# Reshaping a nanobody against an Alcanivorax AAA family ATPase

On this AAA family ATPase from Alcanivorax, the nanobody covers a surface formed by the C-terminal helix, neighbouring strands and loops, and both ends of the chain. All structures here are models, and every effect on binding is calculated rather than measured.

Target sequence: MAELYAFAGLPGVGKTTLAIALAQRTGATYLRVDAVEQGLRNTCGLAIHAEGYELAAYMATDCLKQGLSVICDSCNTVAASRVGWQQAADAAGAACINIEVICSDAEEHRRRVVARTSSLPGLIVPTWSAVQAREYETWSVPVIRIDTAGRPAQACSEELFANLGV

Starting nanobody: QVQLQESGGGLVQAGGSLRLSCAVSGSDLKVPHMGWYRQAPGKQREFVASILKTGAASYRDSVKGRFTISRDNAKNTVYLQMNSLKPEDTAVYYCNALIRYPSSRRKQGHYWGQGTQVTVSS

Modelled complex:
Amino acid sequence: MAELYAFAGLPGVGKTTLAIALAQRTGATYLRVDAVEQGLRNTCGLAIHAEGYELAAYMATDCLKQGLSVICDSCNTVAASRVGWQQAADAAGAACINIEVICSDAEEHRRRVVARTSSLPGLIVPTWSAVQAREYETWSVPVIRIDTAGRPAQACSEELFANLGV
Amino acid sequence: QVQLQESGGGLVQAGGSLRLSCAVSGSDLKVPHMGWYRQAPGKQREFVASILKTGAASYRDSVKGRFTISRDNAKNTVYLQMNSLKPEDTAVYYCNALIRYPSSRRKQGHYWGQGTQVTVSS
């Protein structure tokens, strides 16, 4: 049965690496909200508010209705986006599984953020201070947490697969 | 159909103990992740503890050392041993399980029990 995997995490925690590993493991369709937002800027000149999340949610629902599991790769730090992913899954009769990726070693997290570059044309990566200032609401619904601090990517992905039973 | 049946709640004096259990019933299912959440009146539901099939467990900071989560994989049953109970532990306790159906098209995902009341009096 198709499922929506809603990733969450600050920039630089290793979220995208784990999301891609899950896509490869499960065959799920990978949707990156940053890519949708940058495409809207590049193609339509939009000042982006919620449009990237809204468009990605529409695409996710359509994929789920076709029997394709979906991975939604975004920061997903506030209740509004988390509700949006749940509603997208509900519209297709699919489960929404929340996955929070953190890096509990602040210095390691800082180094990852500072060293990042973007593969998306035109996307500006955030500064460490912007990452630290990012609004991050506590979770009121079930979430599977993976901490990447001090661990190789393969160990983190194996833990994720065990948590999901995939 | 999947059912999560909690039991073991009740009224207990501060400093006392309770043991909650939650059995997941159903055929052809796997339960890789189980946990306990709680909700006091007027408050948001909050995480208490979780456990994987491997036995790896996680706890809310305020219950570490007082509560112990365990599971019986053969019975798909999760337990919460609650010791040194305090009035602030008073809440409805909910079981949650991630349900997988590897060989059917049934709906997978997180399922909730109906809750069991824990009341800790001073």

Residues are numbered sequentially along each chain, not by an antibody scheme. Substitutions are always in the nanobody, and each candidate is compared with the parent sequence, the best design so far.

## 1. What does proline do at position 109?

Changing glycine 109 to proline in CDR3 sends computed binding sharply down. Gly109 only grazes the target's Glu3 and Ala95, and the candidate has no reliable pose. Proline may restrict a backbone that needs glycine's freedom.

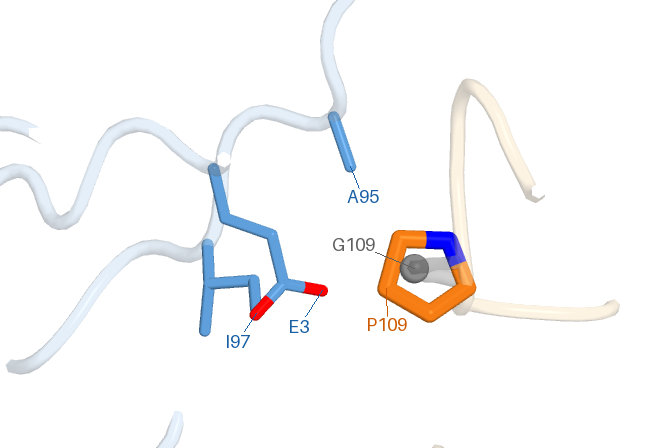
Glycine 109 to proline near target Glu3, Ala95 and Ile97, with the old residue gray, the new one orange and the target blue. These views use one predicted model apiece and draw its polar contacts as dashes; the text follows the consensus of the predictions, so the two can differ.

## 2. How do isoleucine and phenylalanine fare in CDR3?

With leucine 98 to isoleucine and lysine 107 to phenylalanine, the candidate ranks lower. In the parent, Leu98 rests against target Ile97 and Leu164, and Lys107 against target Met1. The new placement is uncertain, and either substitution could be responsible.

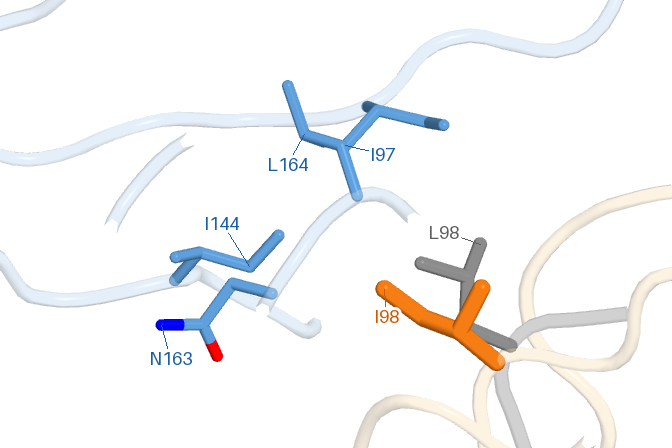
Leucine 98 to isoleucine near target Ile97, Ile144 and Leu164.

## 3. What follows from exchanging two CDR3 arginines?

Arginine 100 to phenylalanine with arginine 105 to lysine has a strongly negative predicted effect. Arg100 forms a salt bridge with target Glu3 and a hydrogen bond to the target's Leu164 backbone, while Arg105 only brushes target Met1. Phenylalanine can make neither bond, but with paired changes and no dependable pose, the cause stays open.

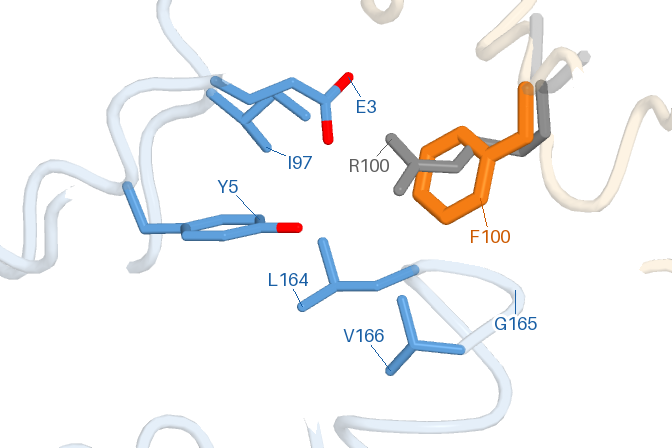
Arginine 100 to phenylalanine, overlaid on the parent's pose near target Glu3 and Leu164.

## 4. What does a long, charged side chain do at position 56?

Alanine 56 to arginine in CDR2 is predicted to improve binding. Alanine has no lasting contact, whereas arginine reaches the target's helix and forms a salt bridge with Glu159. That attraction apparently outweighs the like charge of nearby target Arg151. Arg56 is carried forward.

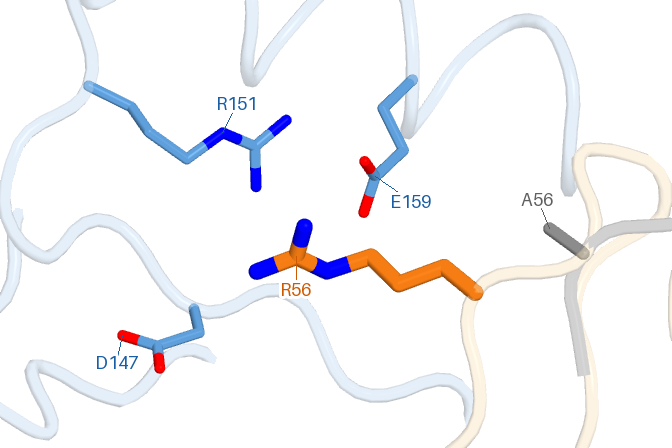
Alanine 56 to arginine beside target Arg151 and Glu159.

## 5. How do leucine in CDR1 and proline in CDR3 combine?

Computed binding falls steeply with histidine 33 to leucine and arginine 106 to proline. His33 lies against target Ile144, and Arg106 hardly meets target Met1. The candidate finds no trustworthy pose, so contacts cannot separate the two effects.

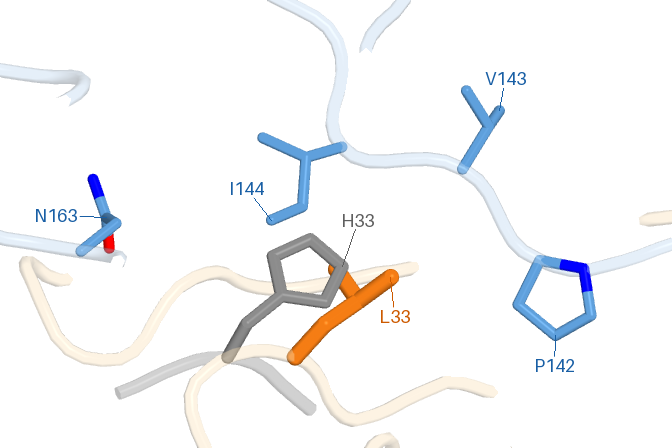
Histidine 33 to leucine near target Val143, Ile144 and Asn163.

## 6. What does an aromatic ring do at position 30?

Lysine 30 to tyrosine in CDR1 ranks lower. Lysine has no stable partner, and tyrosine merely skims target Ala162 and Gly165. These faint contacts do not explain the decline.

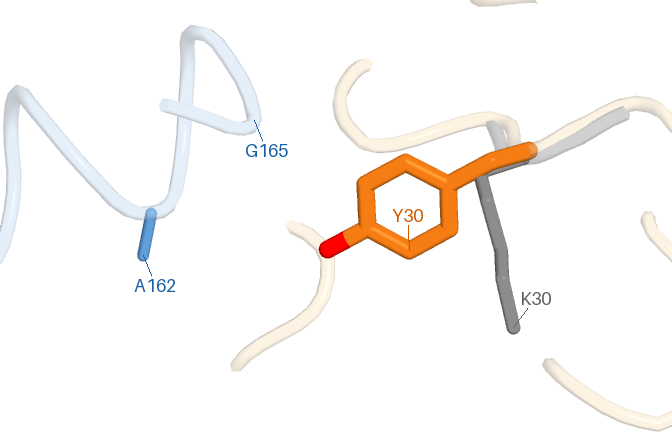
Lysine 30 to tyrosine near target Ala162 and Gly165.

## 7. What happens when CDR1 gives up its proline?

Proline 32 to glycine has a positive predicted effect. Proline sits against target Asn163 and Gly165, while glycine only grazes Asn163, but the neighbours gain hydrogen bonds. His33 bonds to the target's Val143 backbone and, through its own backbone, to target Asn163; Thr54 bonds to target Glu159. Although framework Tyr37 loses its bond to target Val143, the freer loop seems to settle more favorably. Gly32 is kept.

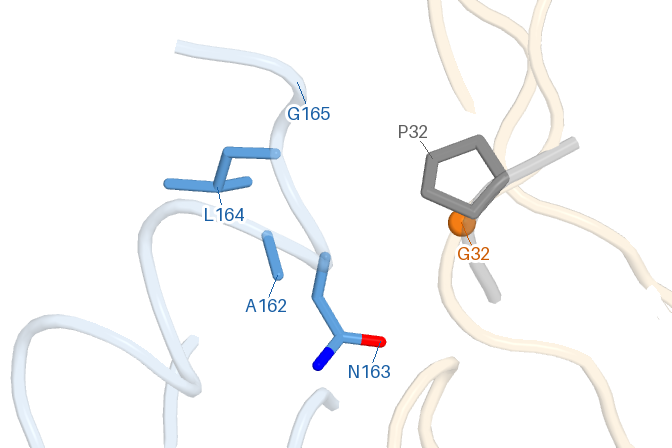
Proline 32 to glycine beside target Asn163 and Gly165.

## 8. How does leucine 33 behave as a single substitution?

Computed binding goes up with histidine 33 to leucine. The hydrogen bond to target Val143 disappears, but packing against target Val143 and Ile144 remains, as does the backbone bond to target Asn163. Leu52 also gains contact with target Ile144. Leucine plausibly suits this hydrophobic patch, and it joins the parent sequence. Candidate 5 may have suffered from Pro106 or from still carrying Pro32.

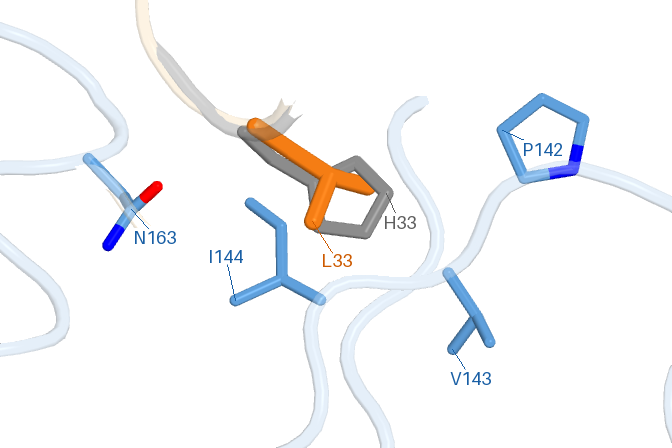
Histidine 33 to leucine against target Val143 and Ile144.

## 9. What comes of valine at 52 and tryptophan at 109?

Leucine 52 to valine with glycine 109 to tryptophan is predicted to impair binding severely. Leu52 in CDR2 touches target Ile144, Glu159 and Asn163, while Gly109 just brushes target Ala95. No reliable pose emerges. Both replacements of Gly109 accompany large declines, suggesting a need for glycine, though valine may contribute here.

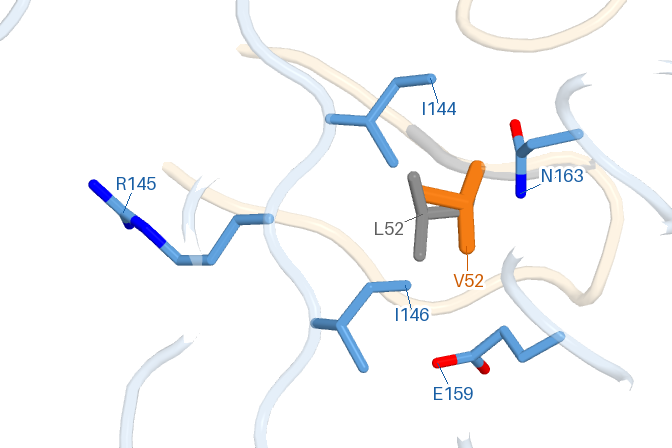
Leucine 52 to valine, overlaid on the parent's pose near target Ile144, Glu159 and Asn163.

## 10. Does the hydroxyl at position 54 matter?

Threonine 54 to valine in CDR2 lowers computed binding. Valine still touches target Glu159 but cannot hydrogen-bond to it, and Leu52 loses contact with target Ile144. A methyl in place of the hydroxyl may be a poor neighbour for the carboxylate.

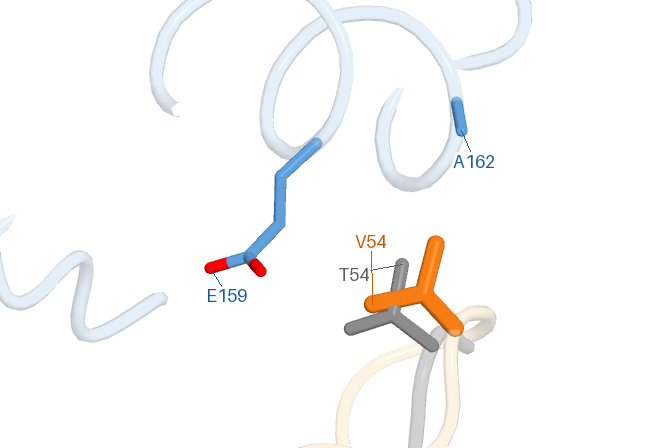
Threonine 54 to valine beside target Glu159.

## 11. How do hydrophobic residues fare at 100 and 106?

Arginine 100 to leucine with arginine 106 to phenylalanine leaves the ranking about level. Leu100 keeps contact with target Leu164 but loses both the hydrogen bond to it and the salt bridge to target Glu3. Position 106 still only skims target Met1. Arg100's polar bonds therefore look dispensable in this pairing. The parent sequence stays.

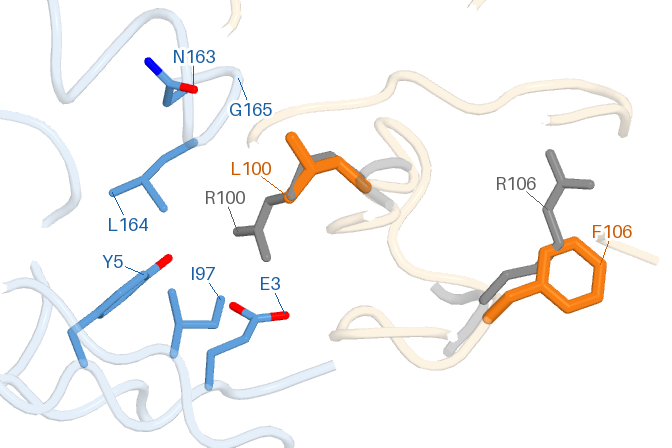
Arginine 100 to leucine and arginine 106 to phenylalanine, with target Glu3 and Leu164.

## 12. What does histidine do at position 56?

The predicted effect of arginine 56 to histidine is negative. Histidine touches target Glu159, but a hydrogen bond replaces the salt bridge. The repulsion from target Arg151 also goes, so the result suggests that arginine's charge and reach are worth that cost.

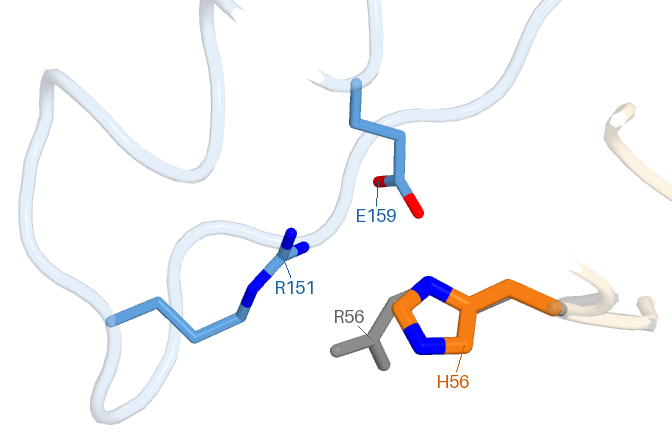
Arginine 56 to histidine near target Arg151 and Glu159.

## 13. How does tyrosine 30 pair with leucine 108?

Lysine 30 to tyrosine with glutamine 108 to leucine ranks higher. Tyr30 now lies against target Ala162 and Gly165 and hydrogen-bonds to the Ala162 backbone. In CDR3, Leu108 packs against target Glu3 and Ile97, where glutamine made only glancing contacts, and Leu98 shifts from target Ile97 to Ile144.

The remodelled CDR1 may seat tyrosine better than in candidate 6, but neither substitution can take sole credit. Both are carried forward.

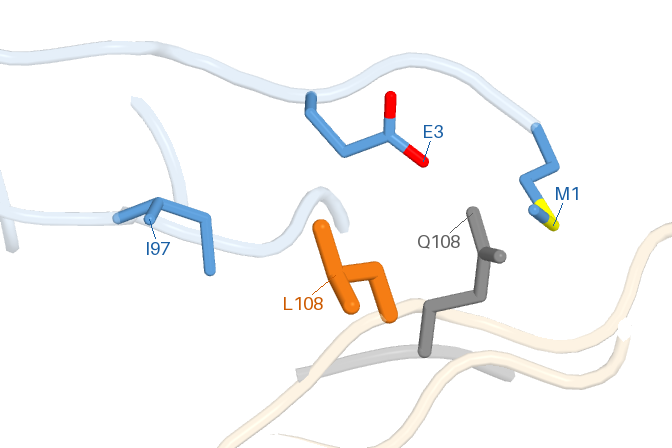
Glutamine 108 to leucine near target Met1, Glu3 and Ile97.

## 14. What do tyrosines do at 52 and 107?

Computed binding goes far down with leucine 52 to tyrosine and lysine 107 to tyrosine. Tyr52 gains a hydrogen bond to the target's Arg145 backbone, but it and Thr54 both lose target Glu159. Position 107 trades target Ala94 and Ala95 for Met1. The ring at 52 may push CDR2 off Glu159, though either change could matter.

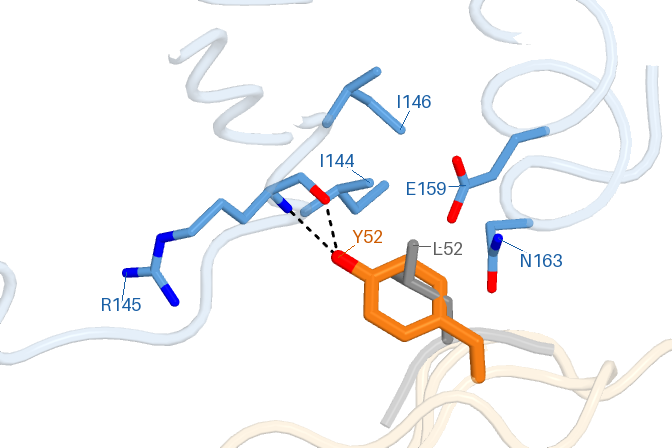
Leucine 52 to tyrosine near target Arg145, Glu159 and Asn163.

## 15. Does the choice of basic residue matter at 53?

Lysine 53 to arginine in CDR2 leaves computed binding essentially unchanged. Both residues hydrogen-bond to target Asn163 through their backbone, which probably explains the indifference. Lysine stays.

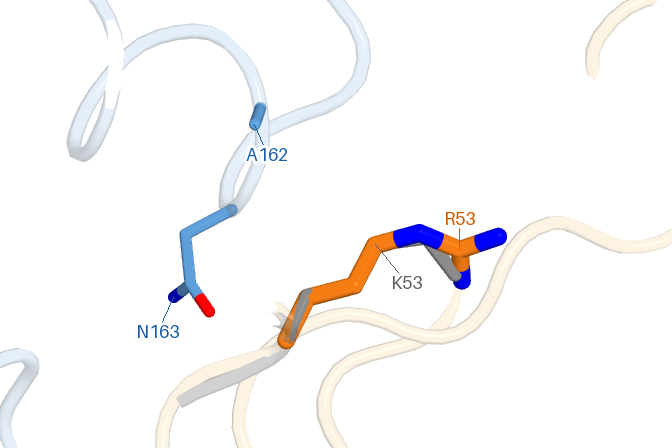
Lysine 53 to arginine near target Ala162 and Asn163.

## 16. What follows from alanine at 54 and leucine at 104?

Threonine 54 to alanine with serine 104 to leucine ranks about the same and is not kept. Ala54 loses target Glu159, and position 104 has no steady contact either way. Meanwhile, Leu98 regains target Ile97, and the Leu108 backbone bonds to target Glu3. These gains may compensate, or an absent contact may cost less than valine's nonpolar one.

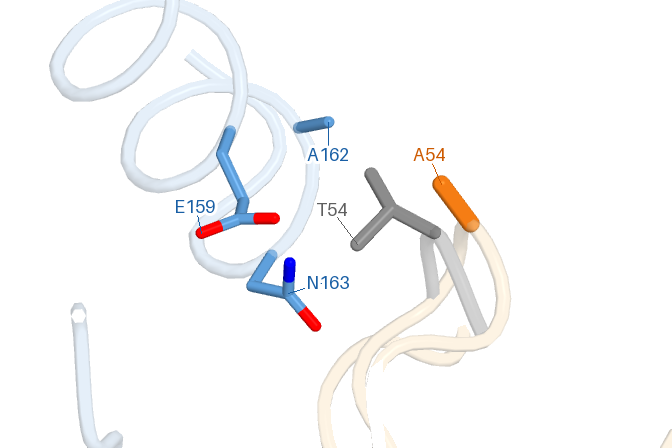
Threonine 54 to alanine near target Glu159 and Asn163.

## 17. How do changes in CDR2 and CDR3 act together?

Leucine 52 to serine, lysine 53 to arginine, asparagine 96 to isoleucine and histidine 110 to tyrosine are together predicted to improve binding. Ser52 hydrogen-bonds to target Glu159 and Asn163, which leucine only touched, although Thr54 loses its own bond to Glu159. Arg53 adds contact with target Ala162. Ile96 and Tyr110 meet target Pro142 as their predecessors did, perhaps with surfaces better suited to its nonpolar ring. All are kept, with individual contributions unresolved.

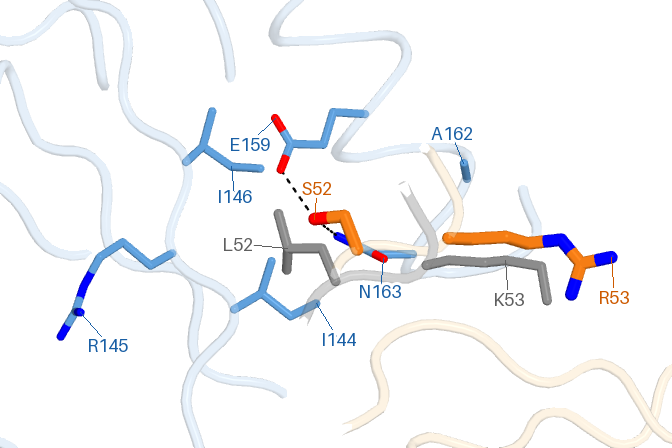
Leucine 52 to serine and lysine 53 to arginine near target Glu159, Ala162 and Asn163.

## What does this target want from a binder?

Candidate 17 is the best overall, ranking far above the start with a confidently predicted interface.

Final nanobody: QVQLQESGGGLVQAGGSLRLSCAVSGSDLYVGLMGWYRQAPGKQREFVASISRTGRASYRDSVKGRFTISRDNAKNTVYLQMNSLKPEDTAVYYCIALIRYPSSRRKLGYYWGQGTQVTVSS

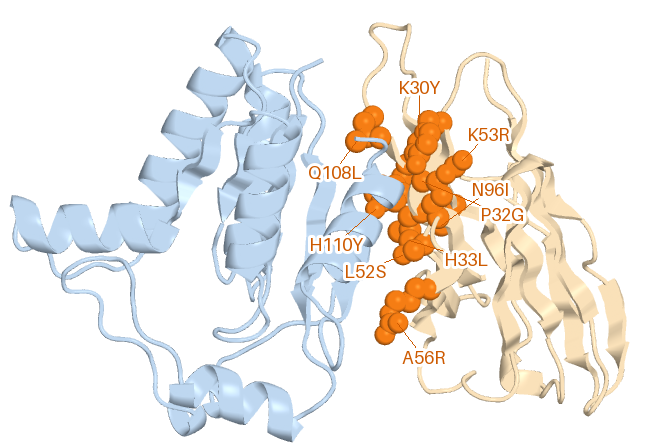
The final complex, with the target pale blue, the nanobody pale orange and side chains that differ from the start as orange spheres.

Along the target's helix, the predictions favor polar partners: a small hydroxyl side chain at 52 for Glu159 and Asn163, and arginine at 56 beside Glu159. The backbones of nanobody residues 33 and 53 bond to target Asn163, apparently helped at 33 by the flexible Gly32. Tyr30 covers target Ala162 in the remodelled loop.

Elsewhere they favor hydrophobic cover: Leu33 and Leu98 on target Ile144, Leu108 on target Ile97, and Ile96, Tyr110 and framework Trp112 around target Pro142. Arg100 pairs with target Glu3, though it appears replaceable.

The predictions argue against replacing Gly109, and against valine at 54 or histidine at 56. Aromatic residues at 52 or 107, valine at 52 and proline at 106 are also suspect, but appear only in combinations.